The target was a cupin type-2 domain-containing protein from Bacillota: MEFKQVDRADLKDRIFHWPDIQEFRDEEATKKVFYETPNTVGAVWCMNPGQSLPIHSHEVADDIWIVIEGTADYYPECGQMVPIKAGDIIVARASEKHGMTNNSDKKFMMLGIAGPTPIGFILADHKDALKK

The starting antibody Fv, numbered sequentially along each chain (H: marks heavy, L: light, and unprefixed residues are the target's), was: VH: DVQLQESGPSLVKPSQTLSLTCSVTGDSIKSGHWSWIRKFPGNRLEYMGFVDSSGYTQYNPSLKSRISITRDTSKNQYYLDLNSVTTEDTATYYCANLDRDYWGQGTLVTVSA VL: DIVLTQSPATLSVTPGNSVSLSCRASQSVEQNLHWYQQKSHESPRLLIKYAKTLESGIPSRFSGSGSGTDFTLSINSVETEDFGMYFCQQSDPIGFTFGGGTKLEIK

Modelled complex:
């Protein structure tokens, strides 16, 4: 079988280039959704130094983070942290807490893929971090 | 039956601190996210922030330099302090828990010389 | 901030007719869009969560649709008790915002 080359422009809603999606803001972390179906949401997350994604969970969706640039502190639970860096892949299953802060002096960017929809966000109640 | 009740002054002078109390009855603030929301003249709503039972807070970035939300679980109350108010802070202030659709009745605060 | 633009600002309707209220987000909020009703001298009340899910105790004449940036609240056969303000609200964890509201009034 021989493959036919097709025009990349005809696939612009299937082939994405993250430098065209990314956005950094001084006042808050940024989420740019580039793909959304009933099954899957894809977004690019951008955090300047000191910006965070609050600890949260999803009732039914798995969330996968792929770190593209920079380093951060990842929170697998209230009161816990582990350093992450470009090249890391993080999986939070349904009902599992996850969050992060860019505690570095450089920009942080990750790809987030989650599904099924609705993704939903259940913010953590930090009372659980007070328990041992 | 859960009730949230705002209390505090109805008139505050510019540059002062606006301080409000939310008294919660029928449920405990030992869990959940306890918010303040305000409604400006002209019916625009603004989410201000929340406090959880441990004292962890998250604030609207536009208010972050002026706002403090605290709680006292022993009194089952949580509080709003908004510093350096101007006439643009005139609004009806609601305490709320959006996760459970709990709302207070609202209290009008006027900022005027 | 994610800006939610509601239209129309005021909608006059005769009871028994059906209406649709629009909410448009300045960027995708996926399905994290909720609808509230506020009657005169009352607190807001949740009607629809996650764009389409009817809250318990809300009449089935209310329904929601949309995802991403364009959302609609529909009221089939408006009743006199339905008049008041309607707000959309988005719950992205970066920061919650509300729309400017639509007033539903008797024609």
């Amino acid at each position: 079988m021989e493959f036919k080359q097709v025009d990349r422009a005809d696939l612009k809603d299937r082939i994405f280039h993250w430098p065209d999606i990314q956005e950094f803001r001084d006042e808050e972390a940024t989420k740019k959704v580039f793909y959304e179906t009933p099954n899957t949401v894809g977004a690019v997350w951008c955090m300047n130094p000191g910006q965070s994604l609050p600890i949260h969970s999803h009732e039914v969706a798995d969330d996968i983070w792929i770190v593209i640039e920079g380093t951060a502190d990842y929170y697998p639970e209230c009161g816990q942290m582990v350093p992450i860096k470009a090249g890391d892949i993080i999986v939070a299953r349904a009902s599992e807490k996850h969050g992060m802060t860019n505690n570095s002096d450089k920009k942080f960017m990750m790809l987030g893929i989650a599904g099924p929809t609705p993704i939903g966000f259940i913010l953590a109640d930090h009372k659980d971090a007070l328990k041992k | 039956d859960v009730q949230l009740q705002e209390s505090g002054p109805s008139l505050v002078k510019p540059s002062q601190t606006l301080s409000l109390t939310c008294s919660v009855t029928g449920d405990s603030i030992k869990s959940g996210h306890w918010s303040w929301i305000r409604k400006f003249p002209g019916n625009r709503l603004e989410y201000m922030g929340f406090v959880d039972s441990s004292g962890y807070t998250q604030y609207n970035p536009s208010l972050k330099s002026r706002i403090s939300i605290t709680r006292d679980t022993s009194k089952n109350q949580y509080y709003l302090d908004l510093n350096s108010v101007t006439t643009e802070d005139t609004a009806t202030y609601y305490c709320a828990n959006l996760d459970r659709d709990y709302w207070g009745q609202g209290t009008l605060v006027t900022v005027s010389a | 901030d994610i800006v939610l633009t509601q239209s129309p600002a005021t909608l006059s309707v005769t009871p028994g007719n059906s209406v649709s209220l629009s909410c448009r987000a300045s960027q995708s909020v996926e399905q994290n869009l909720h609808w509230y009703q506020q009657k005169s001298h009352e607190s807001p009340r949740l009607l629809i969560k996650y764009a389409k899910t009817l809250e318990s105790g809300i009449p089935s004449r209310f329904s929601g649709s949309g995802s991403g940036t364009d959302f609609t609240l529909s009221i089939n056969s408006v009743e006199t008790e339905d008049f008041g303000m309607y707000f959309c609200q988005q719950s992205d964890p970066i920061g919650f915002t509300f729309g400017g509201g639509t007033k539903l009034e008797i024609k």

All structures and binding outcomes here were predicted from modelled interfaces, not measured.

## Design 1

Once H:Y56N, L:N32F and L:D92Q were adopted, the binder was predicted to bind far more loosely than its parent, the starting sequence. H:Y56 had rested against H126, L:N32 had hydrogen-bonded to the G120 backbone, and L:D92 had paired with K31. The mutant could not be placed reliably, so the culprit remained unknown.

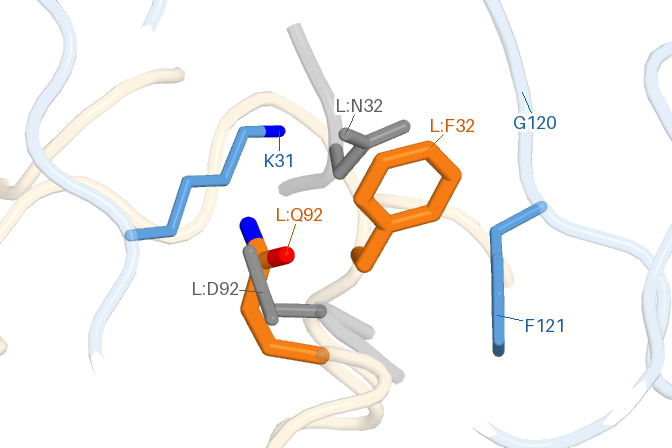
L:N32F and L:D92Q near K31, G120 and F121, with old side chains gray, new ones orange and target residues blue. In every panel, a dashed line is a polar contact in that particular model; some don't hold up in repeat predictions, and the text doesn't count them.

## Design 2

With H:S54R, L:S91P and L:I94V included, the binder was expected to fall far short of the parent sequence. No dependable complex emerged. Arginine may have crowded the spot by H126 and L130, while proline and a shorter side chain may have disturbed CDR-L3, where L:I94 had reached W45.

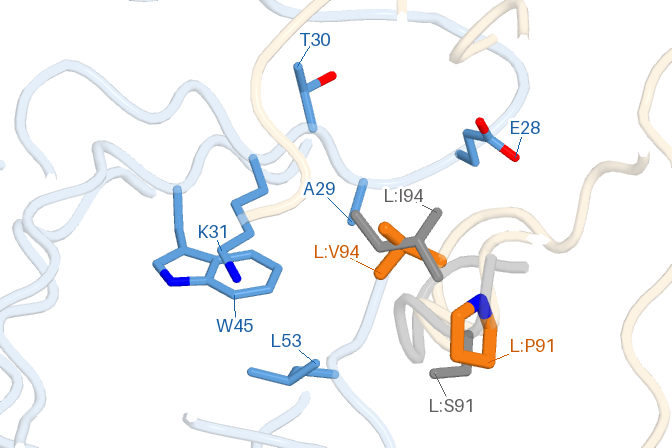
L:I94V and L:S91P near E28, A29 and W45.

## Design 3

H:K30S, L:D92S and L:G95R left the Fv a stronger predicted binder, and it became the parent sequence. CDR-L3 traded salt bridges, losing L:D92 with K31 and gaining L:R95 with E28. Swapping an acid for a base plausibly suited that acidic target loop, though no mutation was tested alone. Position H:30 still only grazed D125 and K127.

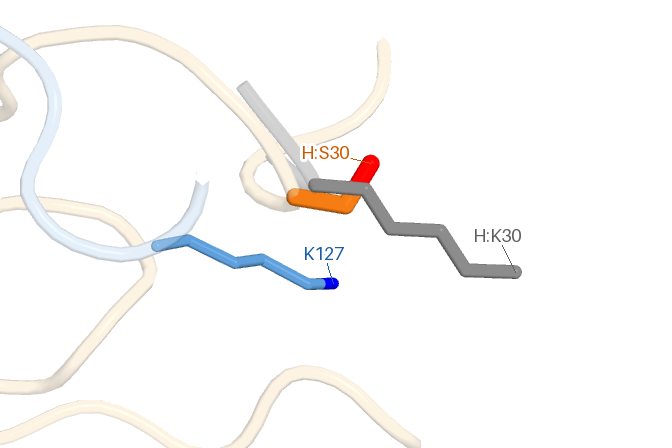
H:K30S beside K127.

## Design 4

H:S53G and L:S91V were assessed next; the modelled binder outperformed the parent sequence and replaced it. Glycine gave up a hydrogen bond to D125, but valine made firmer nonpolar contact with F121 than serine had. New hydrogen bonds joined H:S54 to the K127 backbone, L:Q31 to T117 and L:Y50 to the F121 backbone, suggesting a better overall fit.

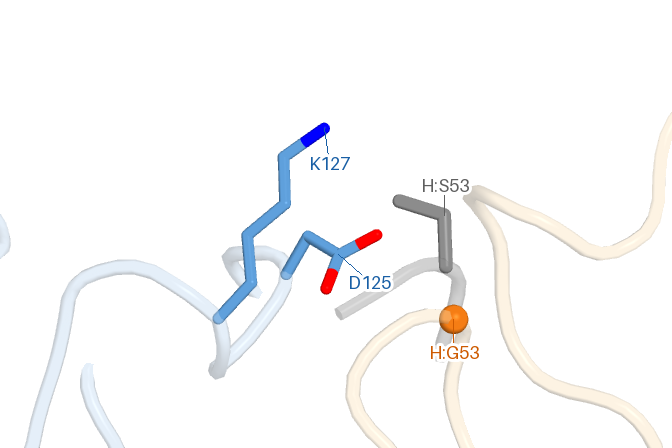
H:S53G beside D125 and K127.

## Design 5

The H:I29V, H:D52F and L:E55L variant was predicted to bind better and was carried forward. In CDR-H2, H:D52 had bonded to the H126 backbone but sat near the like-charged D125. Phenylalanine lay against L123, A124 and D125 instead, and H:S54 shifted its hydrogen bonding to D125. Relieved repulsion may have helped, but so may the other two mutations, which made no lasting target contact.

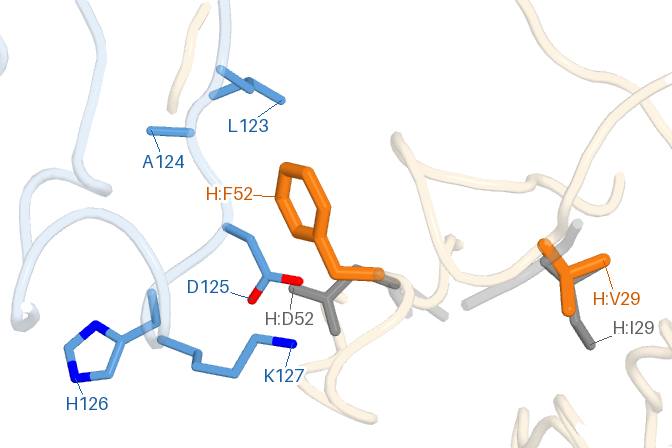
H:D52F and H:I29V near the target's L123 to K127 stretch.

## Design 6

Once H:S54W and H:Q58L were introduced, modelled binding became far looser, and both were discarded. Tryptophan still met K127 but lost serine's two hydrogen bonds to D125, and H:Y56 came off H126. Since H:Q58 had merely brushed P54, the bulky ring seemed the likelier cause.

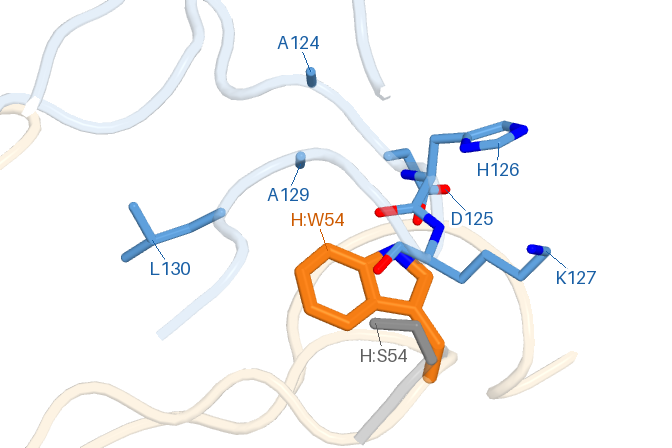
H:S54W near D125, H126 and K127.

## Design 7

Carrying H:F52E and H:Q58I, the binder was predicted to underperform the parent sequence. Glutamate bonded to the H126 backbone but put negative charge back beside D125, and H:S54 lost its bonds to that residue. Repulsion may have contributed, although H:I58 also dropped a faint contact with P54.

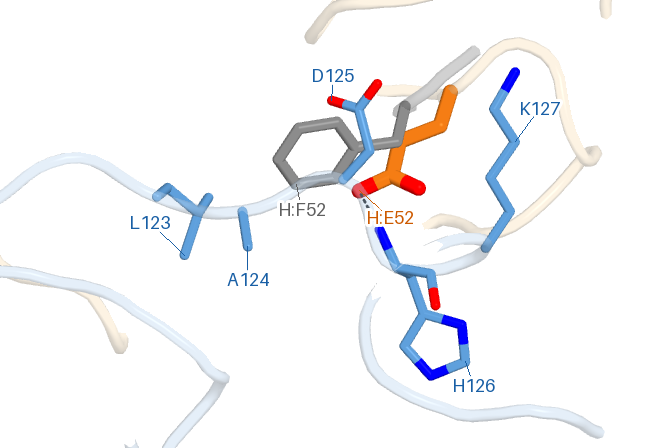
H:F52E near L123, D125 and H126.

## Design 8

H:Y56G and L:P93T left the Fv a much weaker predicted binder. Glycine removed the ring that had leaned on H126, and threonine kept none of proline's contacts with L53, H56 and F121. The binder shifted on the target, probably because both chains had lost a foothold.

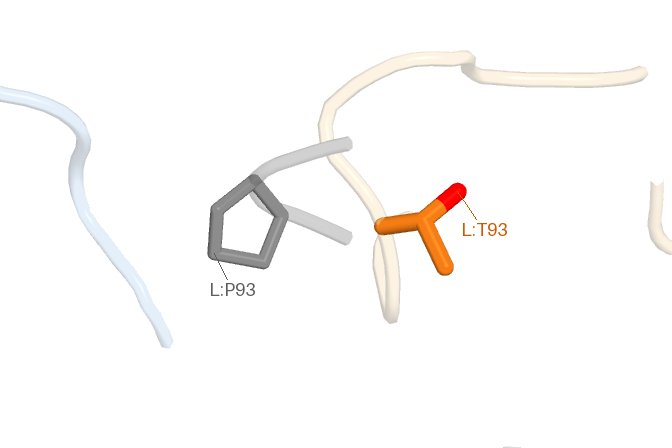
L:P93T with the old binder overlaid on the new pose and no target residue near enough to draw.

## Design 9

The reversions H:F52D and L:R95G were assessed together; the binder was predicted to perform like the parent sequence, which was retained. The E28 salt bridge and H:S54's bonds to D125 disappeared, but H:G32, H:H33 and H:D52 regained hydrogen bonds to D125, A124 and H126, respectively. These may have compensated, so neither phenylalanine nor arginine looked indispensable.

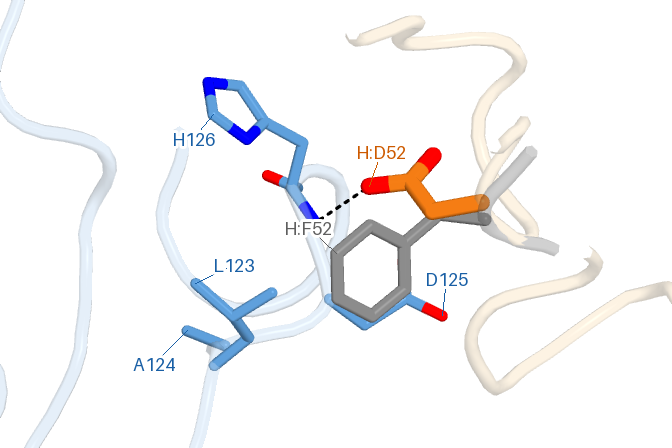
H:F52D near L123, D125 and H126.

## Design 10

The H:H33L, H:G53H and H:S54F variant was predicted to bind far worse, with no trustworthy pose. It replaced the histidine touching L123 and put rings at two small positions facing D125. Crowding and the loss of serine's hydroxyl were plausible causes.

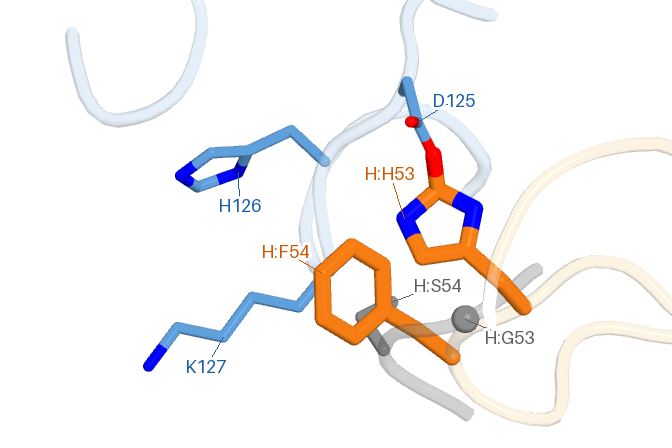
H:S54F and H:G53H near D125, H126 and K127.

## Design 11

Once L:E30N and L:V91S were in place, predicted binding loosened greatly. In CDR-L1, asparagine reduced the K31 salt bridge to a hydrogen bond and lost contact with V33. Serine scarcely reached F121, and the L:Q31 and L:Y50 hydrogen bonds that had arrived in design 4 vanished. Both charge pairing and nonpolar contact may have mattered.

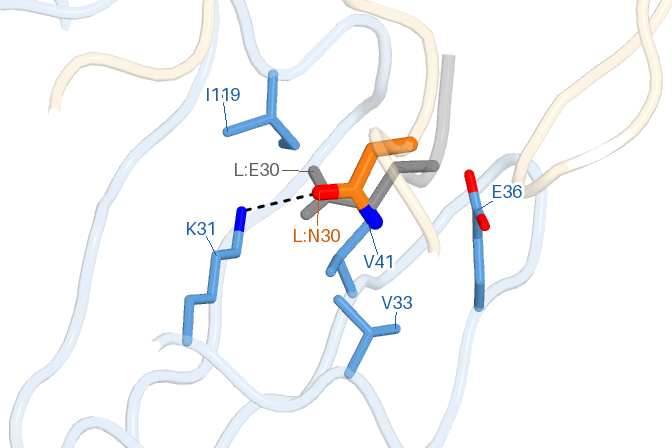
L:E30N near K31, V33, E36 and V41.

## Design 12

With H:Q58S, L:Y50Q and L:P93F included, the binder was expected to trail the parent sequence badly. Glutamine only skimmed P118 and G120 and lost tyrosine's bond to the F121 backbone. L:F93 touched more residues than proline had, but L:I94 left W45 and L:V91 left F121, suggesting the ring displaced its neighbours. H:S58 made no lasting contact.

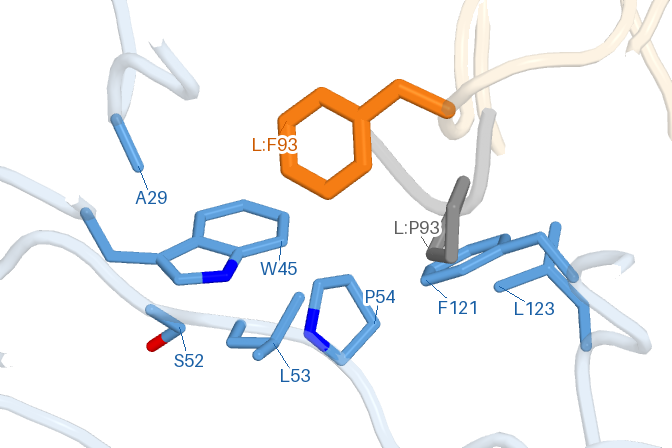
L:P93F near W45, L53, P54 and F121.

## Design 13

H:G53F, L:Q31N and L:I94S left the Fv a far weaker predicted binder whose position was uncertain. Phenylalanine added bulk near D125, asparagine shortened the side chain that had reached T117, and serine removed nonpolar surface from W45 and L53. Any of these could have been responsible.

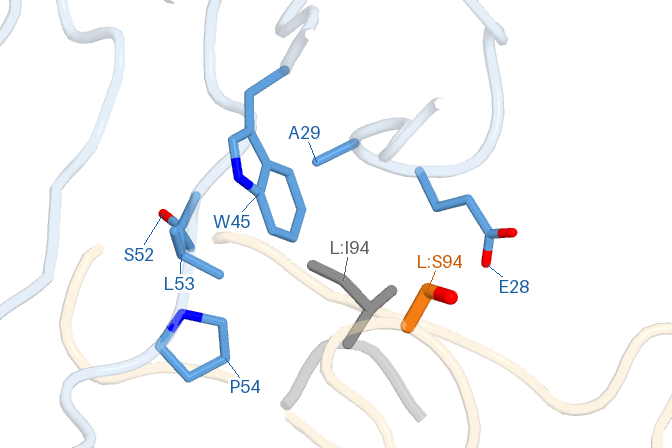
L:I94S near E28, W45 and L53.

## Design 14

H:F52L and L:S92R were assessed; the modelled binder greatly underperformed the parent sequence and lacked a reliable pose. Leucine replaced the ring covering L123 to D125, and arginine replaced a serine just touching F121. Because aspartate had been tolerated at H:52, suspicion fell more on arginine, placed where L:D92 had once paired with the positive K31.

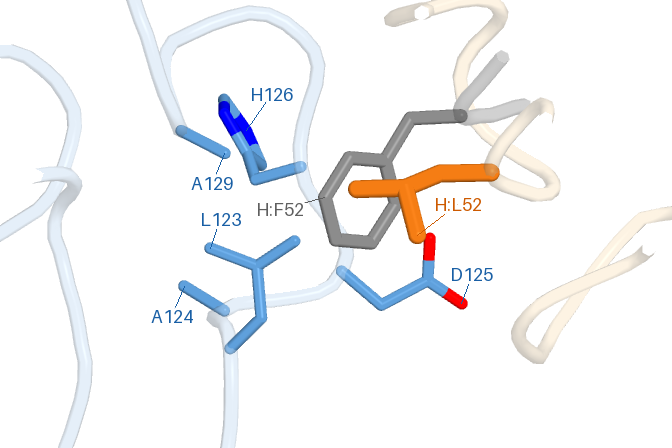
H:F52L near L123, A124 and D125.

## Design 15

The H:S54Q, L:Q27E and L:Y50W variant was predicted to bind much worse. Glutamate exchanged a bond to the K31 backbone for a salt bridge with R25. Tryptophan still covered P118 and G120 but lost the bond to F121, while H:Q54 lost both bonds to D125. The new charge pair apparently could not offset these losses.

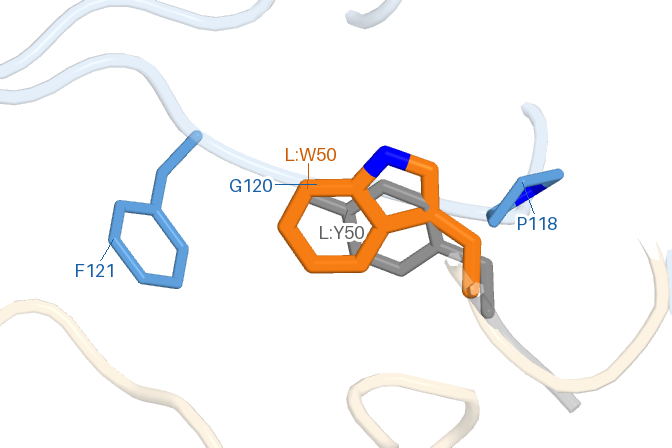
L:Y50W near P118, G120 and F121.

## Design 16

Once L:S28W and L:I94Y were adopted, the binder was predicted to bind more loosely, and both were dropped. Tryptophan kept contact with V33 and bonded to E36, but L:E30 now lay close to that like charge. Tyrosine met P54 instead of E28, W45 and L53, suggesting it did not fit isoleucine's niche.

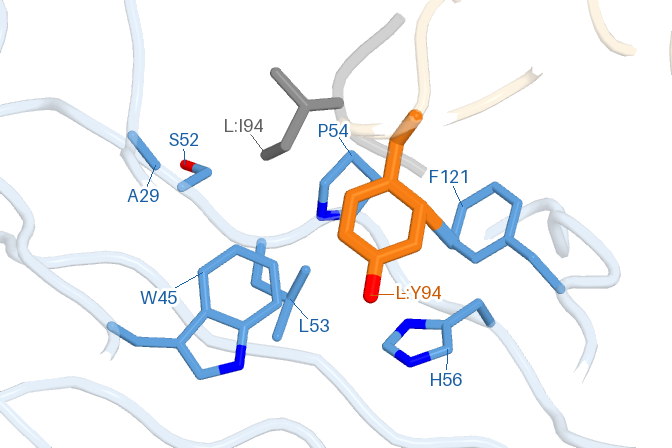
L:I94Y near W45, L53 and P54.

## Design 17

With H:F50K, L:V91G and L:S92I included, the binder was expected to lag far behind the parent sequence, and no credible complex formed in the model. Lysine put charge where phenylalanine had met the nonpolar L123, and glycine removed the side chain touching F121. Either could have been costly; isoleucine's effect was unclear.

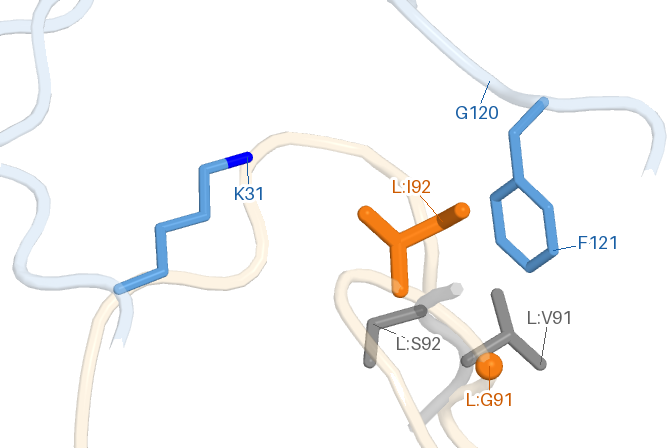
L:S92I and L:V91G near K31, G120 and F121, with the variant overlaid on the earlier design's pose.

## What the predictions favored

Design 5 was the best overall, with a confidently modelled interface and far better predicted binding than the start. It carried H:I29V, H:K30S, H:D52F, H:S53G, L:E55L, L:S91V, L:D92S and L:G95R.

Its sequence was: VH: DVQLQESGPSLVKPSQTLSLTCSVTGDSVSSGHWSWIRKFPGNRLEYMGFVFGSGYTQYNPSLKSRISITRDTSKNQYYLDLNSVTTEDTATYYCANLDRDYWGQGTLVTVSA VL: DIVLTQSPATLSVTPGNSVSLSCRASQSVEQNLHWYQQKSHESPRLLIKYAKTLLSGIPSRFSGSGSGTDFTLSINSVETEDFGMYFCQQVSPIRFTFGGGTKLEIK

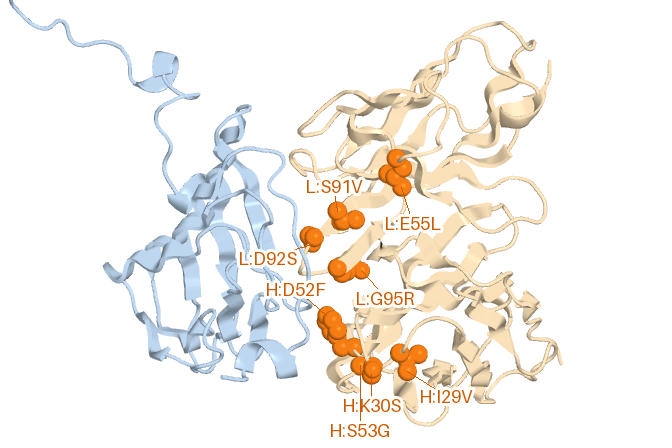
The final complex, with the target pale blue, the binder pale orange and side chains differing from the start as orange spheres.

Because mutations always came in groups, preferences at single positions remained inferences. On the light chain, the predictions favored compact nonpolar side chains at L:V91, L:P93 and L:I94 against F121, L53 and W45. They also favored an acid at L:E30 for K31, and hydrogen-bonding side chains at L:Q31 and L:Y50 for T117 and the F121 backbone.

On the heavy chain, they favored rings at H:H33 and H:F50 against L123 and at H:Y56 against H126, with a small H:G53 and a small, polar H:S54 facing D125. H:F52 and L:R95 suited their surroundings, but could be reverted together with little predicted change.

The changes to avoid were bulk at H:53 or H:54, any tested replacement of L:P93 or L:I94, and loss of the tyrosines at H:56 and L:50. New contacts generally did not rescue a design that had given up these established ones.